Designing a minibinder for a Pseudomonas transcriptional regulator

How can a small helical protein grip a surface that is partly charged and partly greasy? The target, a transcriptional regulator from Pseudomonas, offers a site where carboxylates, which are costly to strip of water, lie among nonpolar side chains and exposed backbone.

Target sequence: MIDSGADQNPGLFPRSLHRPENEDDYDALVLAIDELLDITGDDESHPLMSLVDIIGDWIEEWDHTHHPMAQASGEEVLGYMMREHGLTQSDLPGVGTQSVVSEILNGKRKLNLRQIRWLAERFNVPIDVFT

Starting binder, 66 residues: MRRSRRLREILDRLEELYKFIVIMYQILLHRAPPRSRKARRIRIALRRAAPRLLRLIRRLERILRR

Here is the predicted structure of the unmutated complex.
């Protein structure tokens, strides 16, 4: 007697499964992936996971092409990371003194590659986050 | 004057929120591999929110310019 749930969700998938060709297709795929993620939960071996991955790739391809997003500078990311971790301008020995950090945060000096590498290791993120 | 100052304060907070969304997306894009479906769900949500917020910011800028 536990069969009616699947019958009650007729909008689980778009009527035809393809890469989005317009914003309506894209919006339908976003709804579909949300439904699929609710169905699959934390089960990474769920049979529907390959479908989740395909739809996710299509959504993000569309976003990259049609919904461009600004990129933060490495200096802006540094300011965010300091706030997130409760760090002061004196807490970054691999970047420099407090006065060097202040100049970077105020846009008077740019991060160099050595400083970026130190920051990426310090915050355990790829260097691409700061570039 | 009071309305214009309040609208400018609101605009400043919205610009901070937009910057936060951009930075969070940038971190998730490079830190969390595609295998994390929870991270993908968050990336998609952030990417959808950003243009809506930007349109609101642009609208407020126009109001304050007039």
């Amino acid at each position: 007697m536990i069969d009616s749930g699947a019958d009650q969700n007729p909008g689980l998938f778009p009527r035809s499964l393809h890469r989005p060709e317009n914003e309506d297709d894209y919006d339908a795929l976003v709804l579909a992936i949300d439904e699929l993620l609710d169905i699959t939960g934390d089960d990474e071996s769920h049979p529907l996971m390959s479908l989740v991955d395909i739809i996710g790739d299509w959504i993000e391809e569309w976003d990259h092409t049609h919904h461009p997003m600004a990129q933060a500078s490495g200096e802006e990311v540094l300011g965010y990371m300091m706030r997130e971790h409760g760090l002061t301008q004196s807490d970054l020995p691999g970047v420099g003194t407090q006065s060097v950090v202040s100049e970077i945060l105020n846009g008077k000096r740019k991060l160099n590659l050595r400083q970026i590498r130190w920051l990426a290791e310090r915050f355990n993120v790829p260097i691409d986050v700061f570039t | 004057m009071r309305r214009s100052r309040r609208l400018r304060e609101i605009l400043d907070r919205l610009e901070e929120l937009y910057k936060f969304i951009v930075i969070m997306y940038q971190i998730l894009l490079h830190r969390a591999p595609p295998r994390s479906r929870k991270a993908r769900r968050i990336r998609i949500a952030l990417r959808r929110a950003a243009p809506r917020l930007l349109r609101l910011i642009r609208r407020l800028e126009r109001i304050l310019r007039r």

All structures and binding effects here are computed, not measured. Every substitution is in the binder. Each mutant is made from, and compared with, the baseline, meaning the best design so far.

1. What does R37->Y/R43->T do? In binder helix 2, R37 pairs with target D53 and rests on target L37 and M49, while R43 pairs with target E60. Prediction: The mutant is a poorer predicted binder. Y37 lies against target L37, E44, M49 and V52, and T43 has no lasting contact. Losing positive charge beside an acidic surface probably hurts, even though other arginines gain salt bridges.

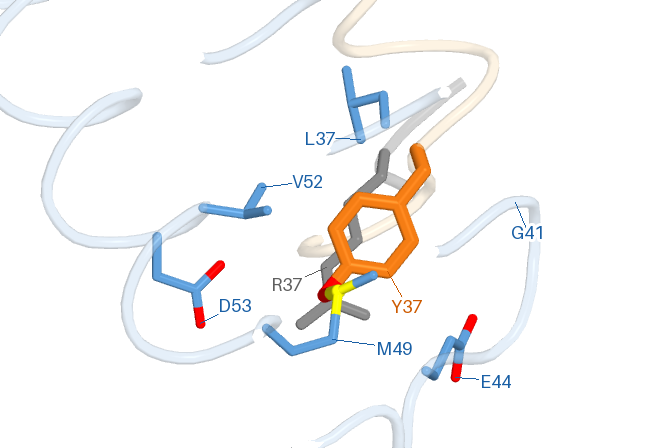
R37->Y with target L37, E44, M49, V52 and D53; close-ups show the old side chain gray, the new one orange and target residues blue. Each close-up shows one of several predicted models, with close polar atoms joined by dashes; some don't hold up in repeat predictions, and the text doesn't count them.

2. How does Y18->T fare? Y18, in helix 1, only grazes target A70. Prediction: Binding is far less likely by the model, which finds no reliable placement. So light a contact does not explain this; β-branched threonine may weaken the helix.

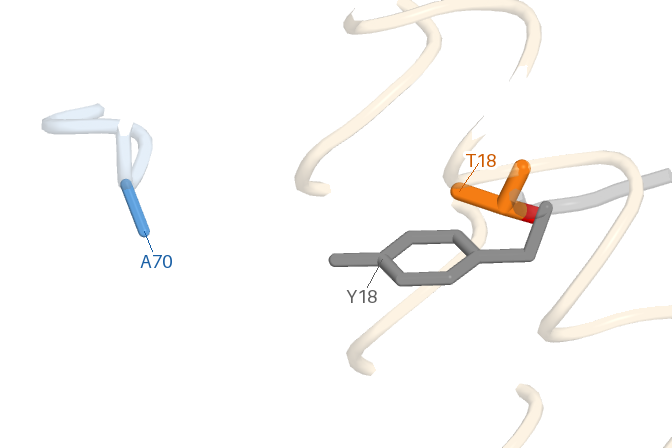
Y18->T near target A70.

3. What follows from Y25->L/R37->L? Y25, in helix 1, rests on target M69, and R37 pairs with target D53. Prediction: This is a much poorer predicted binder, with no trustworthy arrangement of the complex. Leucine supplies neither a ring nor a charge, and either loss could be responsible.

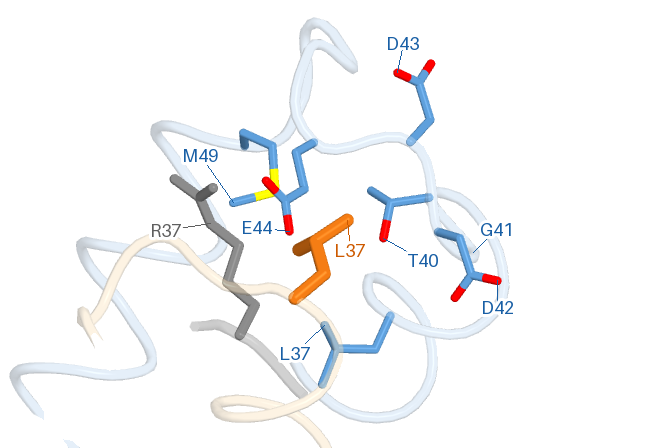
R37->L with target L37, E44 and M49.

4. What about I21->P/R40->L? I21 in helix 1 brushes target M69. R40 in helix 2 pairs with target D57 and E60 and hydrogen-bonds to the G56 backbone. Prediction: By the model, the mutant is far less likely to bind, and its position is uncertain. Proline may disrupt the helix and leucine cannot pair with acids, but their effects are not separated.

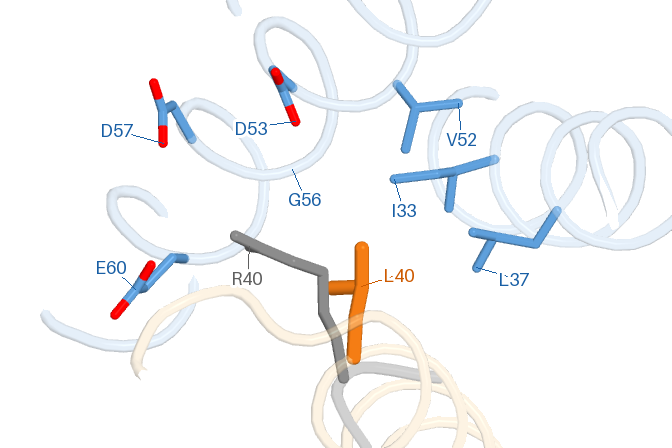
R40->L with target D53, G56, D57 and E60.

5. What is the effect of M24->F/I27->F? Both helix 1 residues lie against target Y80, and I27 also meets target M81. Prediction: The pair makes a poorer predicted binder. F24 loses steady contact. F27 keeps the old partners and adds target V129, while binder Q26 loses its hydrogen bond to that residue's backbone. The extra bulk may displace a neighbor.

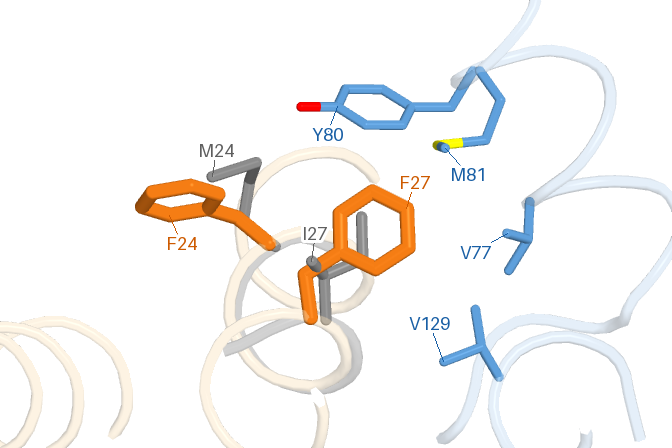
I27->F and M24->F with target V77, Y80, M81 and V129.

6. How does R47->E compare? R47, in helix 2, lies on target D63 and M69 and hydrogen-bonds to the backbones of target D63 and H67. Prediction: The model makes binding less likely. E47 cannot donate those hydrogen bonds, and it sits close to target D63, where like charges presumably repel.

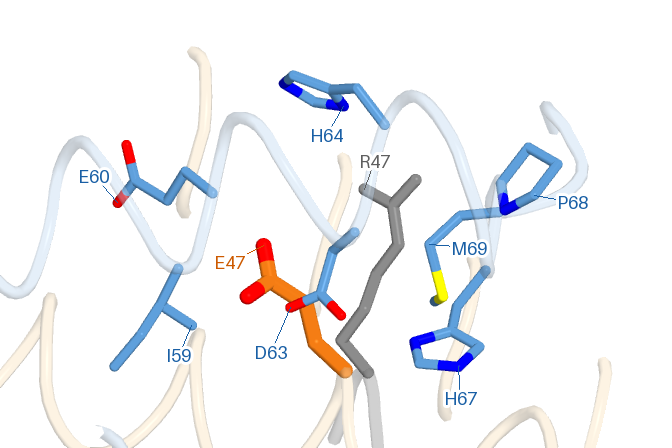
R47->E with target D63, H67 and M69.

7. What does R37->K/R41->K do? R37 pairs with target D53, and R41, also in helix 2, with target D34 and D38. Prediction: Modelled binding is about unchanged. Those salt bridges disappear, as does the one from binder K38 to target D42. However, K37 hydrogen-bonds to target T40 and the G41 and D43 backbones, and both lysines touch target L37. The new bonds and retained charge may compensate.

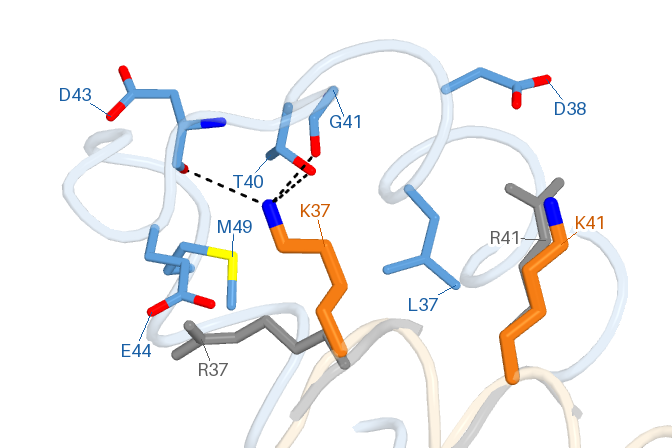
R37->K and R41->K with target L37, D38, T40, G41 and D43.

8. What does M24->F do alone? M24 rests on target Y80. Prediction: The mutant is about as likely to bind, by the model. F24 has no persistent partner, so the methionine contact seems dispensable. This points to I27->F as the likelier problem in mutant 5.

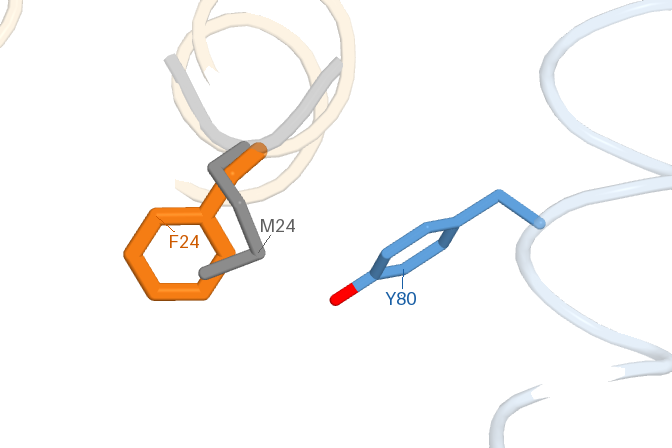
M24->F near target Y80.

9. How does R40->K/R47->E fare? R40 pairs with target D57 and E60, and R47 bonds to the target backbone at D63 and H67. Prediction: It is a poorer predicted binder. K40 only skims target D53 and G56, while E47 sits near target E60 and D63. Lost bonds and charge repulsion could both contribute.

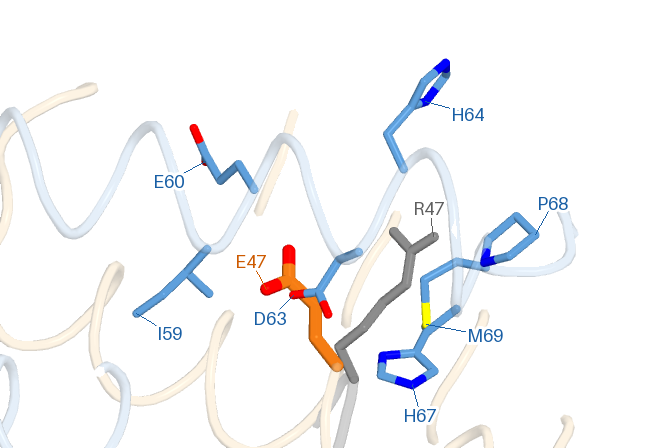
R47->E with target E60, D63, H67 and M69.

10. What follows from L46->F? L46, in helix 2, makes only glancing contact with target M69. Prediction: Binding becomes much less likely in the model, and no dependable complex emerges. The contacts offer no explanation, though a larger ring might disturb packing between the binder's helices.

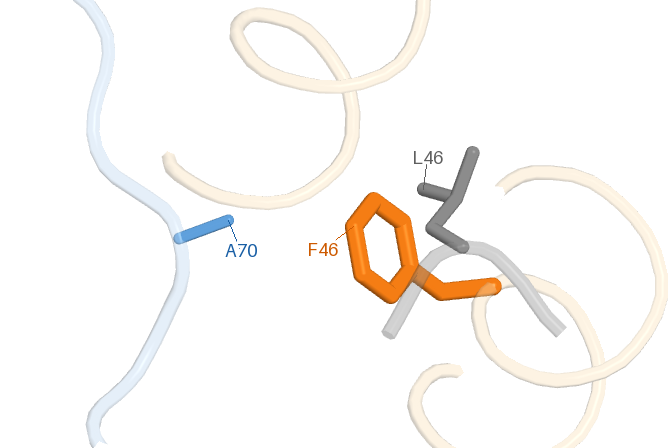
L46->F near target A70.

11. What about P51->F? P51, in helix 2, has no regular contact with the target. Prediction: This is a better predicted binder, and it becomes the baseline. F51 rests on target H67, and binder Y18 now lies against target A70 and hydrogen-bonds to its backbone, although binder A50 leaves target M69. The gain may come from the added contacts, from removing a proline that strains the helix, or from both.

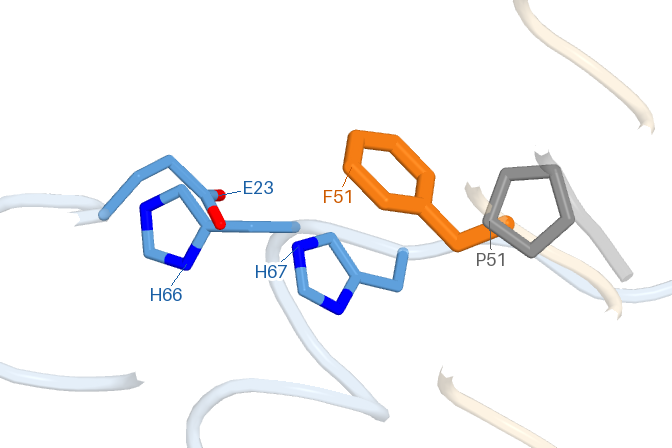
P51->F with target E23, H66 and H67.

12. What is the effect of A39->G/R47->D? A39, in helix 2, has no steady partner; R47 bonds to the backbones of target D63 and H67. Prediction: The mutant is far less likely to bind, by the model. G39 also lacks a partner. D47 still touches target D63 and M69, but brings acid against acid and loses the hydrogen bonds. Glycine may loosen the helix as well.

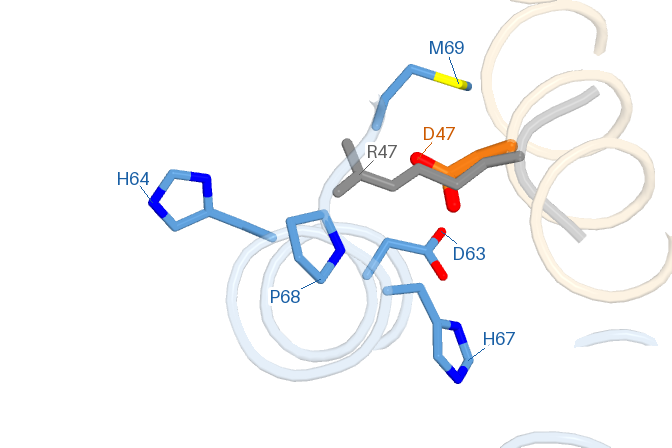
R47->D with target D63, H67 and M69.

13. How does R40->T compare? In this baseline, R40 pairs with target D57 and E60, lies over G56 and bonds to the D53 backbone. Prediction: A much poorer predicted binder results. T40 holds no lasting contact, and binder I44 slips off target V30 and E60, touching I33 instead. Threonine seems too short, and lacks the charge, to hold the acidic helix.

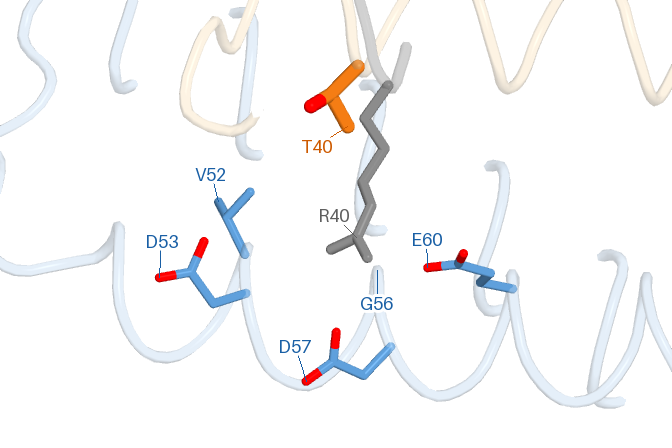
R40->T with target D53, G56, D57 and E60.

14. What does M24->Y/F51->N do? M24 touches target Y80, and F51 touches target H67. Prediction: The model sees little difference in binding, so the baseline stays. Y24 hardly reaches target Y80, but N51 keeps the H67 contact. The earlier gain at position 51 therefore may not require an aromatic ring.

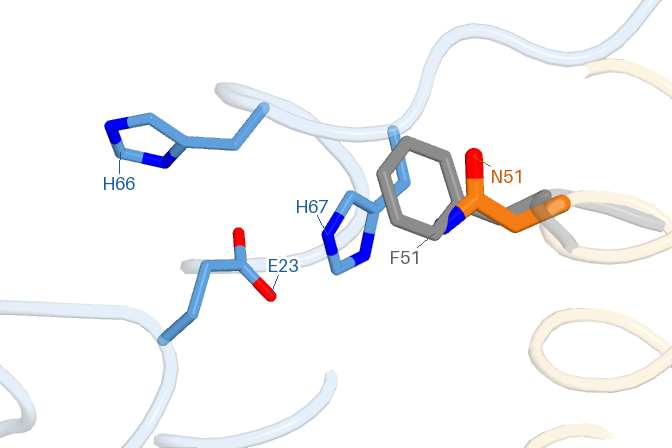
F51->N with target E23, H66 and H67.

15. What about H30->Y? H30, in helix 1, lies against target D128 and V129. Prediction: As a predicted binder, the mutant is roughly level with the baseline and is not kept. Y30 meets the same residues, suggesting that either ring can cover this patch.

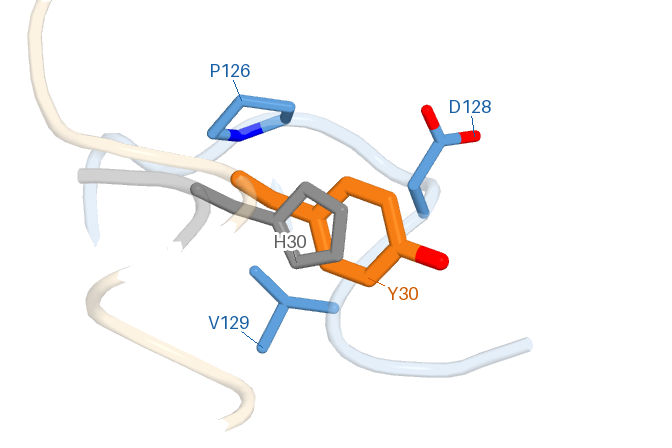
H30->Y with target P126, D128 and V129.

16. What does R40->K do alone? R40 links target D57, E60 and the D53 backbone. Prediction: By the model, binding is far less likely. K40 keeps target G56 and D57 but loses E60 and the backbone bond, and binder R41 loses its salt bridge to target D34. Charge alone appears insufficient: arginine's broad guanidinium group can engage several partners at once.

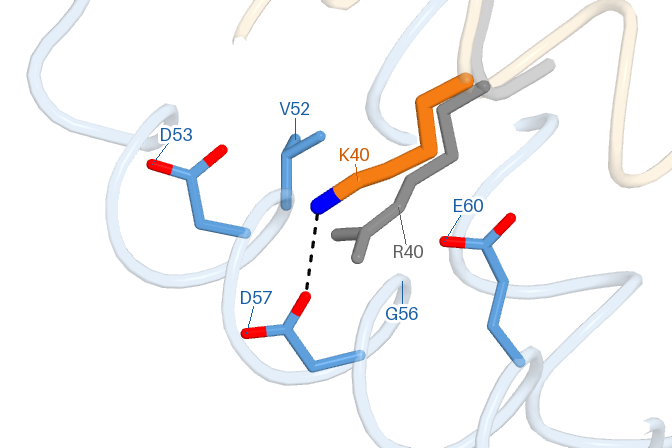
R40->K with target D53, G56, D57 and E60.

17. How does Y25->Q fare? Y25 rests on target M69. Prediction: The substitution gives a poorer predicted binder. Q25 still touches target M69, and binder A50 regains it, so lost partners do not explain the result. An aromatic face may simply suit methionine better than a flexible amide does.

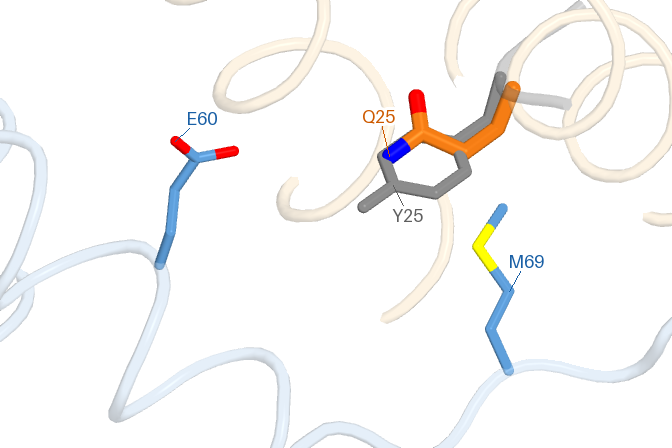
Y25->Q with target E60 and M69.

18. What follows from F20->D/Q26->K? In helix 1, F20 lies on target Y80, and Q26 hydrogen-bonds to the backbones of target A72 and V129. Prediction: The mutant is more likely to bind, by the model, and becomes the baseline. D20 stays against target Y80 and adds a salt bridge to R83. K26 keeps the backbone bonds, adds one to target T131 and lies against V129. Both plausibly improve the polar fit, but neither is tested alone.

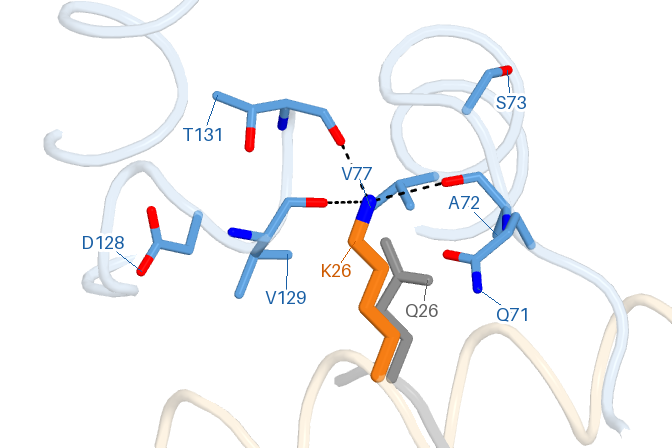
Q26->K with target A72, V129 and T131.

19. What is the effect of R40->Y/F51->D? R40 pairs with target D57 and E60, and F51 rests on target H67. Prediction: This mutant is a poorer predicted binder. Y40 turns to target I33, L37 and V52 and hydrogen-bonds to D53, while D51 keeps H67. Binder R37 and K38 lose salt bridges to target D53 and D42. The new packing probably cannot repay the lost ion pairs, though the added acid may share the blame.

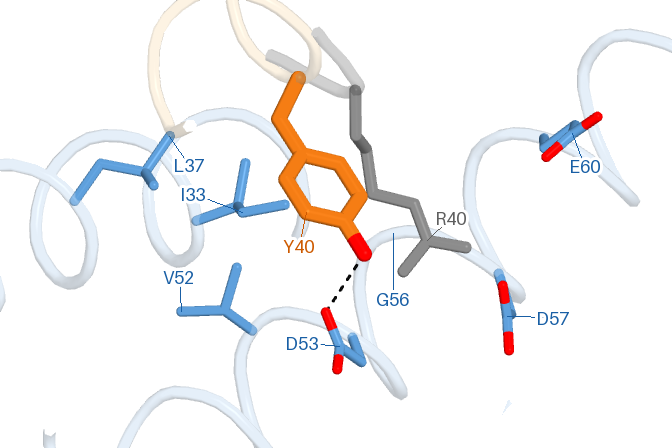
R40->Y with target I33, L37, V52 and D53.

The best design is mutant 18, carrying F20->D/Q26->K/P51->F. It is a far better predicted binder than the start, and its interface is modelled with confidence.

Final sequence: MRRSRRLREILDRLEELYKDIVIMYKILLHRAPPRSRKARRIRIALRRAAFRLLRLIRRLERILRR

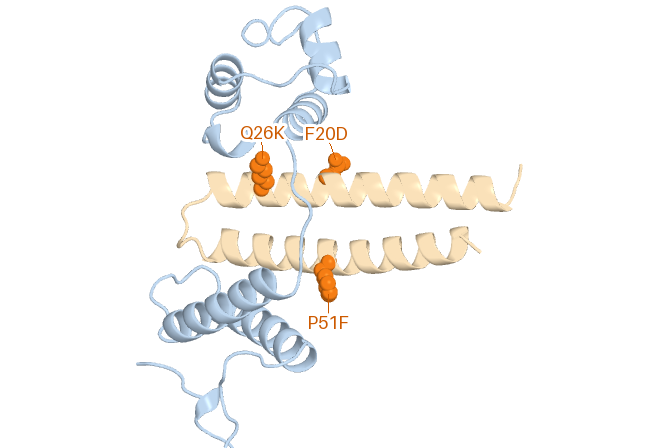
The final complex, with the target pale blue, the binder pale orange and side chains that differ from the start as orange spheres.

What does this target want? On binder helix 2, the predictions favor positive side chains facing its acids. Arginine suits position 40, between target D53, D57 and E60, and position 47, by the D63 and H67 backbones. Lysine is tolerated at 37 and 41. Binder R43 and R48 pair with target E60 and D27, and I44 covers target V30 and I59. Position 51 favors a non-proline residue that reaches target H67.

On helix 1, the predictions favor tyrosine at 18 and 25, beside target A70 and M69, and isoleucine at 27, against target Y80 and M81. They also favor the combination of aspartate at 20, facing target R83, and lysine at 26, bonding to the target backbone. Positions 24 and 30 have some latitude.

The predictions argue against acids at 47, replacing R40 even with lysine, and added bulk at 46 and probably 27. Proline or glycine within a helix is also suspect, though each is introduced only alongside another substitution.